# Two long helices on the surface of a PqqD family protein

The surface this binder covers on its target, a PqqD family protein from Alphaproteobacteria, is a face of beta strands dotted with aromatic and small side chains. Beside it lie an acidic loop, a short leucine-rich helix and the target's tail. The binder, a 63-residue minibinder, lays its first and third helices across this surface.

Target sequence: MRYRLSPSPNVSARSFGDEIVAANFVTGVYYSLLGSAMQMWDGLVAGVPCDRVVAQVGALSDAAPEAFAQAARSFVDALVAEKLIVPIEDGTAPAPAWSPVPPAEGRYAVPLLERFDDMEDLLLLDPVHDVEEMGWPHADPSRA

Starting binder: RRRRRRRLRRRLRRELIRELLARLFRWFSSSGLRQFFKNDFEARKVMKKGFEEFLDRLEEEEQ

Backbone model:
């Protein structure tokens, strides 16, 4: 099975080198990907077959191969459930050339998708007032 | 010490992203702007552009 990033404009993802942050503009939920999750993401959105991404990143992990594979499948399922990636029909096209980046230290843990739905808490404060006082990204606390 | 600093940077980054998303959602949910855009697809395009422009600046400041 191959995947691609969900179509624009629903999702954005950005690598900061130490973290990939993603947002779903339909739900307002945002996400953090670290370590092996970053590598899983990179391979998946590059179009590498999922079983190959799992095998290659798992080879860099200290988890038992079966445990890594199970956690990696759950991670991919979560990415699909959050609509961050979608499956594509890949046919028999050759897989892209791709390899995971090894960790700077040690070995990778199993991949996790950290999910944040706490933006909604800020929406409950004062929707009308917040629009008038904050401008993205130009909020100015000194205006009070 | 280096690990703590990376953790604090990531926490700050996520807090800034949370606030950005809240501002974007409020802005496009408020009266006026939603009527200006003909459907949610156009609103999401503008949200995405603003989000990505903010991330460009955030990445630049972290360097």
């Amino acid at each position: 099975m191959r995947y691609r990033l969900s179509p624009s404009p629903n999702v954005s993802a950005r690598s900061f080198g130490d973290e990939i942050v993603a947002a779903n503009f339909v739900t307002g939920v945002y996400y953090s990907l670290l370590g092996s999750a970053m590598q899983m993401w990179d391979g998946l959105v590059a179009g590498v077959p999922c079983d190959r991404v799992v095998a290659q990143v798992g080879a860099l992990s200290d988890a038992a191969p079966e445990a890594f594979a199970q956690a990696a499948r759950s991670f991919v399922d979560a990415l699909v459930a959050e609509k961050l990636i979608v499956p594509i029909e890949d046919g028999t096209a050759p897989a892209p050339a791709w390899s995971p980046v090894p960790p700077a230290e040690g070995r990778y843990a199993v991949p996790l998708l950290e999910r944040f739905d706490d933006m909604e808490d800020l929406l409950l404060l004062d929707p009308v007032h917040d629009v008038e006082e904050m401008g993205w990204p130009h909020a100015d606390p000194s205006r009070a | 010490r280096r690990r703590r600093r990376r953790r604090l940077r990531r926490r700050l980054r996520r807090e800034l992203i949370r606030e950005l998303l809240a501002r974007l959602f409020r802005w496009f949910s408020s009266s006026g702007l939603r009527q200006f855009f003909k459907n949610d697809f156009e609103a999401r395009k503008v949200m995405k552009k603003g989000f990505e422009e903010f991330l460009d600046r955030l990445e630049e400041e972290e360097q």

All the structures and binding effects described here are model predictions, and none should be read as an experimental finding. Each mutant is compared with the reference, meaning the best design up to that point, beginning with the starting binder.

## The strand face and its neighboring loop

The predicted effect of I17V on binding is neutral. Ile17, in the binder's helix 1, rests on target Val21 and Tyr30, and valine reaches both despite being one carbon shorter. Either branched side chain seems adequate, and the reference keeps isoleucine.

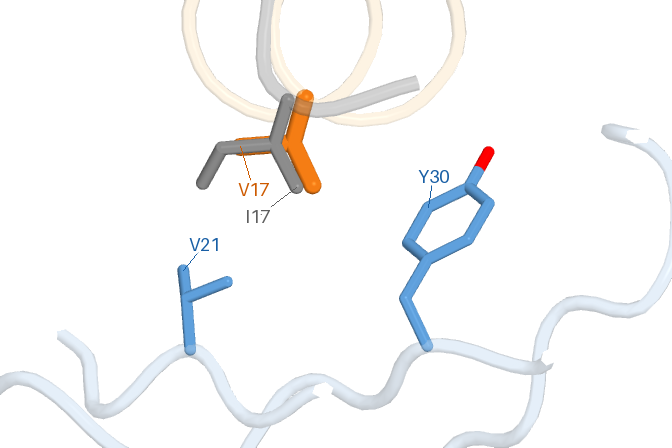
I17V beside target Val21 and Tyr30, with the old side chain in gray, the new one in orange and target residues in blue. The close-ups each come from a single predicted structure, whose polar contacts are dashed; the text counts only contacts that most of the models share.

For K48I, the computed call is improved binding. Lys48, in the binder's helix 3, hydrogen bonds to target Ser8 and the Val11 backbone while leaning on Pro9, Ser12 and Phe25. Isoleucine keeps only Pro9 and Phe25. A hydrocarbon side chain may suit those two rings better, since it can nestle against them without the cost of stripping water from a charge. Far away, binder Arg3 also gains a salt bridge to target Glu105. This mutant becomes the reference.

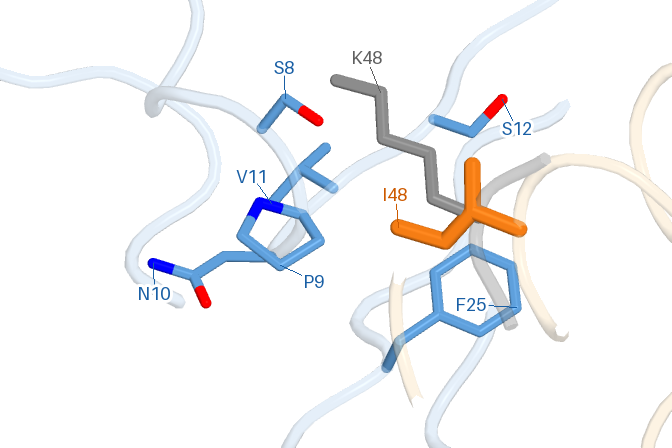
K48I with target Ser8, Pro9, Asn10, Val11, Ser12 and Phe25.

## Along the binder's first helix

If R14K is applied, predicted binding drops sharply. Binder Arg14 forms a salt bridge with target Glu19 and lies against Phe116. Lysine keeps Phe116 and picks up Tyr30 but loses Glu19, and some packing on target Met119 and Leu123 disappears farther along the helix. The charge is the same, so arginine's reach and broad guanidinium group probably matter.

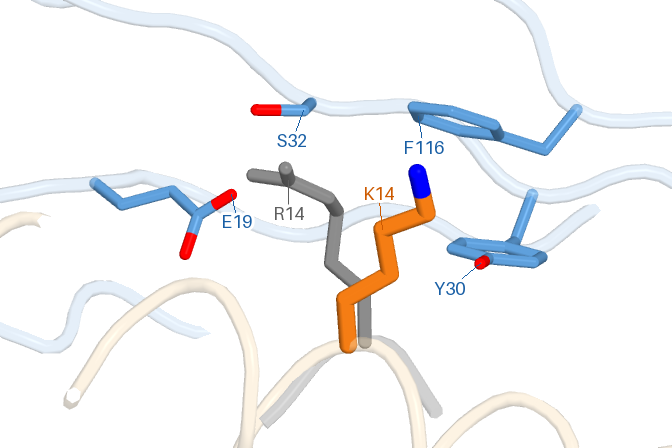
R14K among target Glu19, Tyr30, Ser32 and Phe116.

No effect on affinity is expected from W27Y. Binder Trp27, near the end of helix 1, only grazes Pro137 in the target's tail, whereas tyrosine settles against both Pro137 and Val131. The extra contact brings no clear benefit, and tryptophan stays.

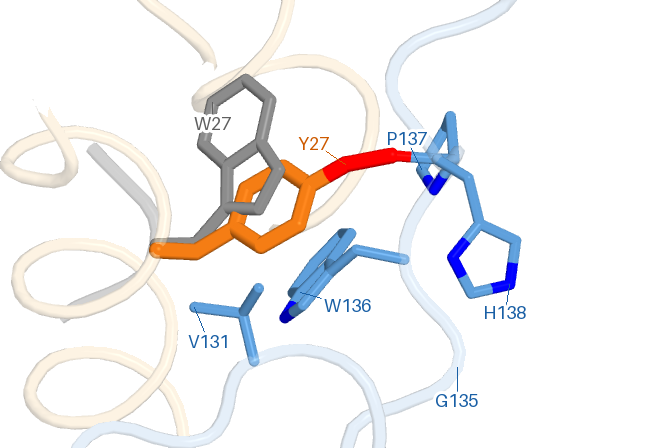
W27Y near target Val131, Gly135, Trp136, Pro137 and His138.

Given R18V, G50V and R57Y together, the binder is predicted to hold the target less well. Binder Arg18 stretches across target Tyr30, Met119 and Leu122 and forms a salt bridge with Asp118. Valine touches only Asp118 and cannot pair with its charge. In helix 3, binder Gly50 just brushes target Trp136, while Val50, Arg57 and Tyr57 make no lasting contact. Losing Arg18 is the likeliest cause, though this mutant does not isolate it.

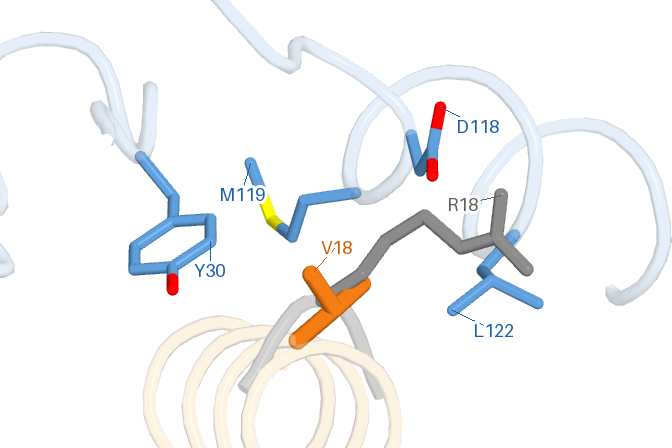
R18V with target Tyr30, Asp118, Met119 and Leu122.

The combination of R18E, E19A and E61Y is computed to be strongly unfavorable. The mutant has no reliable bound structure, so only the old contacts offer clues. Binder Glu19 scarcely reaches target Leu122, and binder Glu61 has no regular partner. Replacing Arg18 with glutamate, however, would put a negative charge beside target Asp118. Repulsion is plausible, but the other substitutions may contribute, and all three are left behind.

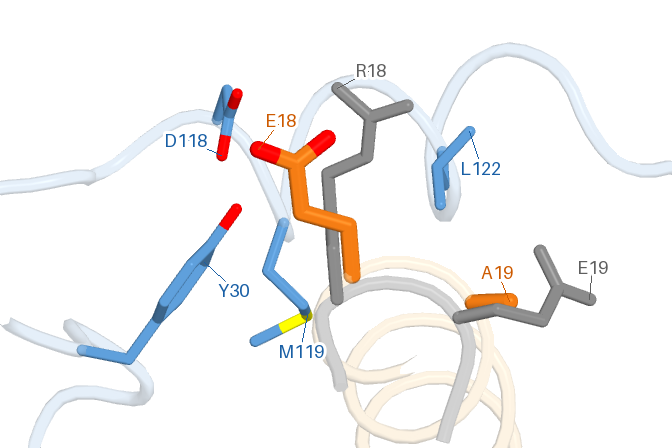
R18E and E19A, laid onto the reference's pose, near target Tyr30, Asp118, Met119 and Leu122.

## Around the target's Phe16 and Pro9 loops

The modelled effect of L58W on binding is unfavorable. Leu58, late in the binder's helix 3, sits on target Phe16, but tryptophan finds no stable contact. Nearby, binder Leu55 loses Phe16 and Phe51 loses target Ala23. Although binder Ile17 now reaches Phe16, the bulky ring appears to loosen this end of helix 3.

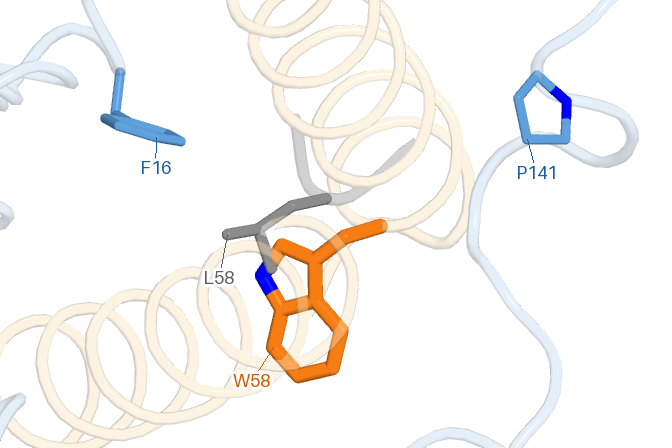
L58W with target Phe16 and Pro141.

With R10F, the prediction is much weaker binding. Arg10, in the binder's helix 1, lies along target Asp18 and Glu19 and forms a salt bridge with Asp18. Phenylalanine touches both and adds Leu34, but the salt bridge is gone and the binder shifts on the target. An uncharged ring seems a poor partner for this acidic loop.

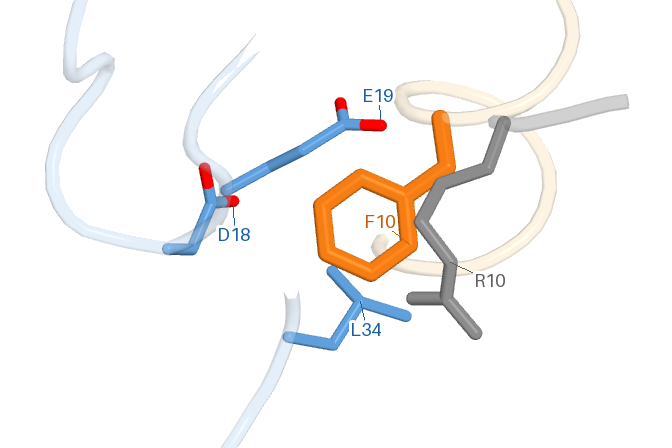
R10F against target Asp18, Glu19 and Leu34.

Making the R44K substitution is expected to lower binding. Arg44, in the binder's helix 3, contacts target Pro9 and Phe25 and hydrogen bonds to the Phe25 backbone. Lysine retains only Pro9. Arginine can offer a flat packing surface and a hydrogen bond at once, which may be why positive charge alone falls short.

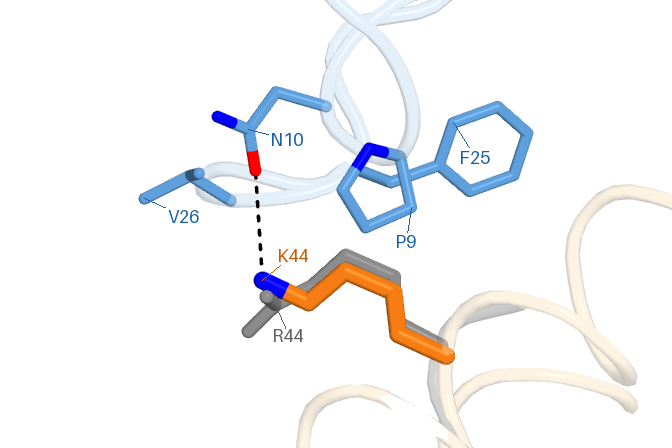
R44K with target Pro9, Asn10, Phe25 and Val26.

The predicted effect of R13I on affinity is severely detrimental. Binder Arg13, a turn beyond Arg10, rests on target Phe16 and forms salt bridges with Asp18 and Glu19. No dependable placement emerges for the mutant, so its contacts are unknown. Isoleucine cannot supply those charge pairs, which suggests that they help anchor helix 1.

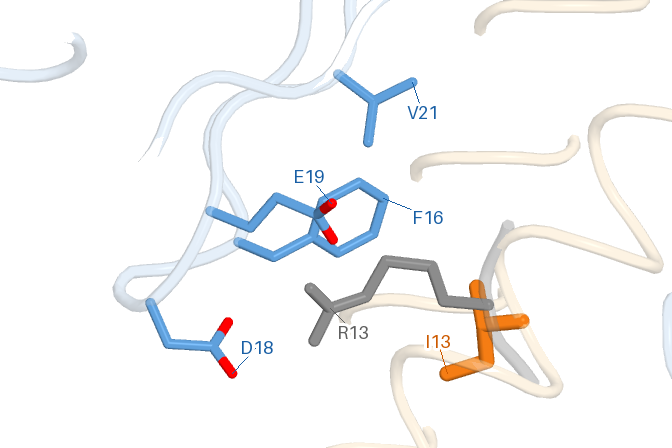
R13I, laid onto the reference's pose, near target Phe16, Asp18, Glu19 and Val21.

## The margins of the interface

If the binder receives E19Q, F41D and E52D, it is predicted to bind better. In helix 1, Gln19 packs against target Leu122, which the glutamate hardly reached. In helix 3, Asp41 touches target Pro9 as phenylalanine did. Asp52 gives up glutamate's packing on target Ser12 but keeps the hydrogen bond to it, along with a backbone hydrogen bond to target Arg14.

Elsewhere, binder Arg18 and Arg26 gain hydrogen bonds to the backbones of target Asp118 and Leu125, respectively, and binder Leu33 meets target Ala139. Removing the charge at position 19 may help helix 1 settle onto an acidic neighborhood, but no single substitution can take the credit. All three are carried into the new reference.

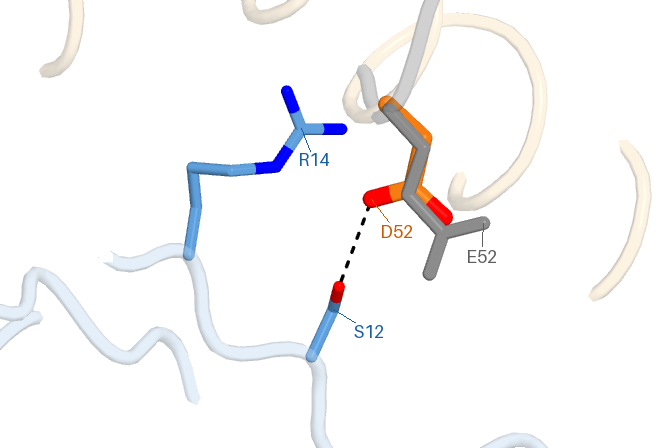
E52D beside target Ser12 and Arg14.

G50E comes out neutral for predicted binding. Neither glycine nor glutamate at this helix 3 position makes sustained contact with the target. A few contacts elsewhere fade, including binder Trp27 on target Trp136, without an evident cost. The reference keeps glycine.

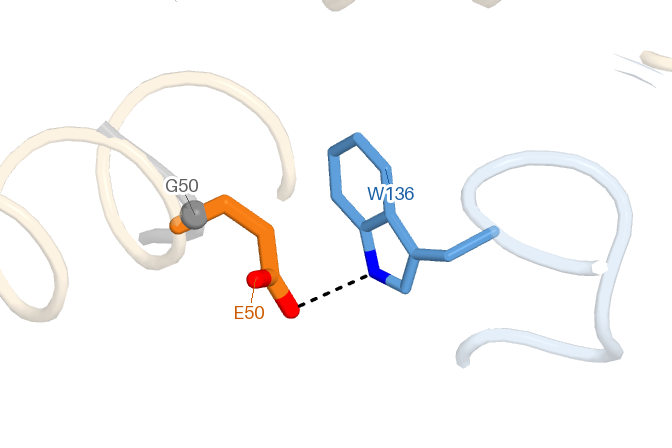
G50E near target Trp136.

K45A is modelled as having essentially no effect on binding. Lys45, in the binder's helix 3, leans on target Pro9, which alanine can only skim. That contact seems dispensable, perhaps because binder residues 41, 44 and 48 also surround the proline. The substitution is not retained.

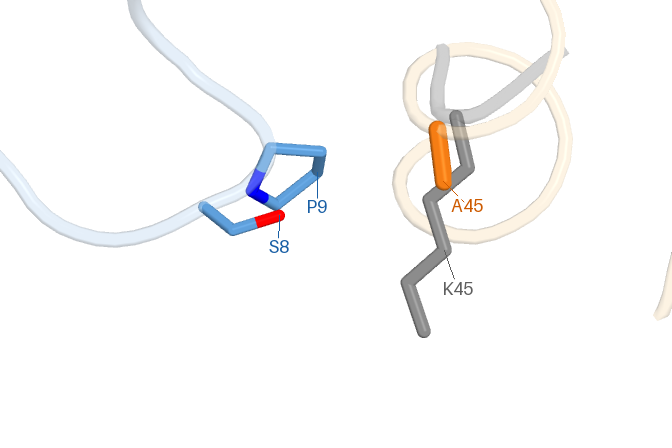
K45A beside target Ser8 and Pro9.

For E15R, the computed call is greatly weakened binding. Neither side chain at this helix 1 position holds a contact with the target, so direct interactions do not explain the result. Binder Arg14 gains target Ser32 and Glu114 as partners, while Arg18 loses packing and a hydrogen bond with target Asp118, and Arg26 loses its bond to the Leu122 backbone. Possibly another positive charge on this arginine-rich helix unsettles its neighbors.

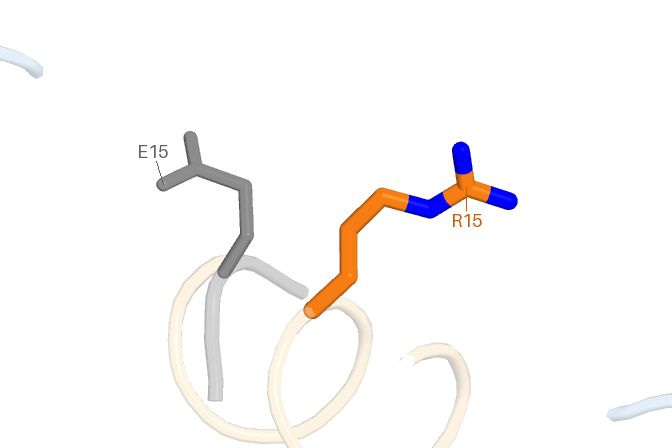
E15R, with no target residue close enough to be drawn.

## From the center of the interface to the target's tail

If L21W is introduced, predicted binding falls steeply. Leu21, in the binder's helix 1, fits among target Ala23, Phe25 and Tyr30. Tryptophan keeps these, adds Gly28, Val29 and Met119, and hydrogen bonds to the Gly28 backbone. Meanwhile, binder Arg18 loses Tyr30 and its bond to the Asp118 backbone, and binder Phe25 loses target Thr27. The larger ring seems to win its contacts by crowding the residues around it.

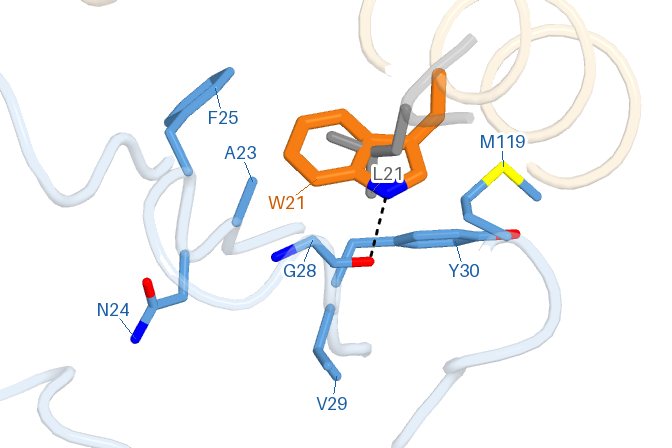
L21W among target Ala23, Asn24, Phe25, Gly28, Val29, Tyr30 and Met119.

Together, R14Q, R26D and F37Y are expected to be highly detrimental to affinity. Binder Gln14 hydrogen bonds to target Glu19 in place of arginine's salt bridge, and trades Phe116 for Tyr30. Binder Arg26 donates hydrogen bonds to the backbones of target Leu122, Leu123 and Leu125, whereas aspartate, a poor match for backbone carbonyls, just brushes Leu123. In a binder loop, Tyr37 largely loses phenylalanine's contact with target Pro141. The whole binder also shifts. Both arginine losses are plausible causes, but their shares cannot be separated.

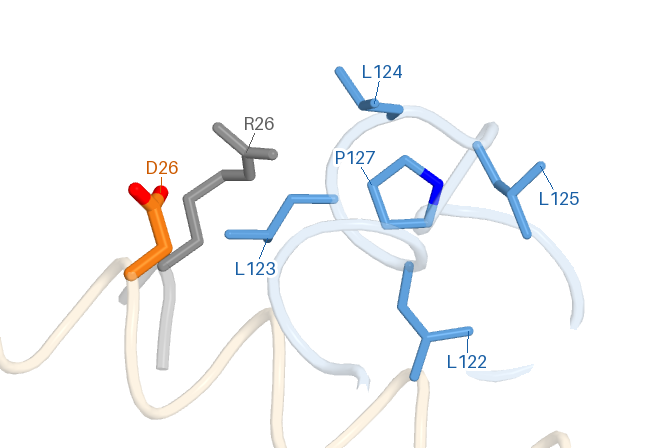
R26D with target Leu122, Leu123, Leu124, Leu125 and Pro127.

A binder carrying F36K is predicted to bind much as the reference does. Phe36, in the binder's helix 2, lies against target Ala139, Asp140 and Pro141. Lysine lets go of all of them, and binder Leu33 also loses Ala139. This stretch of the target's tail apparently contributes little, and the reference stays unchanged.

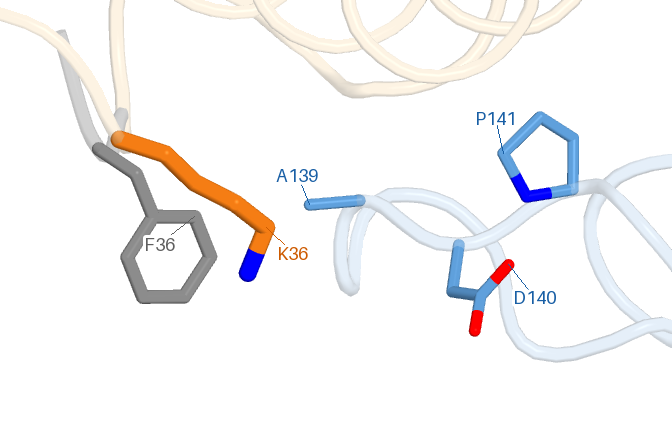
F36K near target Ala139, Asp140 and Pro141.

## What this target wants from a binder

The best design overall carries E19Q, F41D, K48I and E52D. It is predicted to bind far better than the starting binder, and its interface is modelled with confidence.

Final binder: RRRRRRRLRRRLRRELIRQLLARLFRWFSSSGLRQFFKNDDEARKVMIKGFDEFLDRLEEEEQ

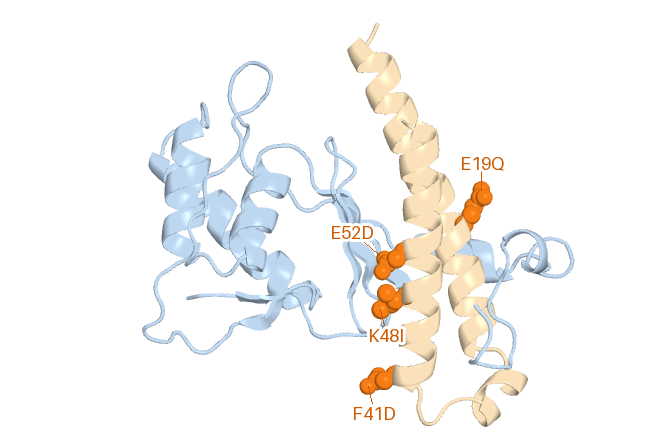
The final complex, with the target in pale blue, the binder in pale orange and the side chains that differ from the start as orange spheres.

The predictions favor arginines at binder positions 10, 13 and 14, facing target Asp18 and Glu19, and at position 44, beside target Phe25. At 14 and 44, even lysine falls short. Arg18, paired with target Asp118, and Arg26, bonded to the backbone around target Leu123, also look worth keeping, although they were only replaced alongside other residues.

On the nonpolar patches, the predictions favor moderately sized aliphatic side chains: leucine at binder positions 21 and 58, isoleucine at 48, and isoleucine or valine at 17. Gln19, Asp41 and Asp52 are favored as a set. Positions 27, 36, 45 and 50 tolerate the single substitutions tried, with no predicted gain.

The changes to avoid, on this computed evidence, are hydrophobic replacements for the arginines at the acidic loop, tryptophan at 21 or 58, and arginine at 15. Extra contacts alone are a poor guide on this target, which appears to prefer well-placed arginines around a compact hydrophobic center.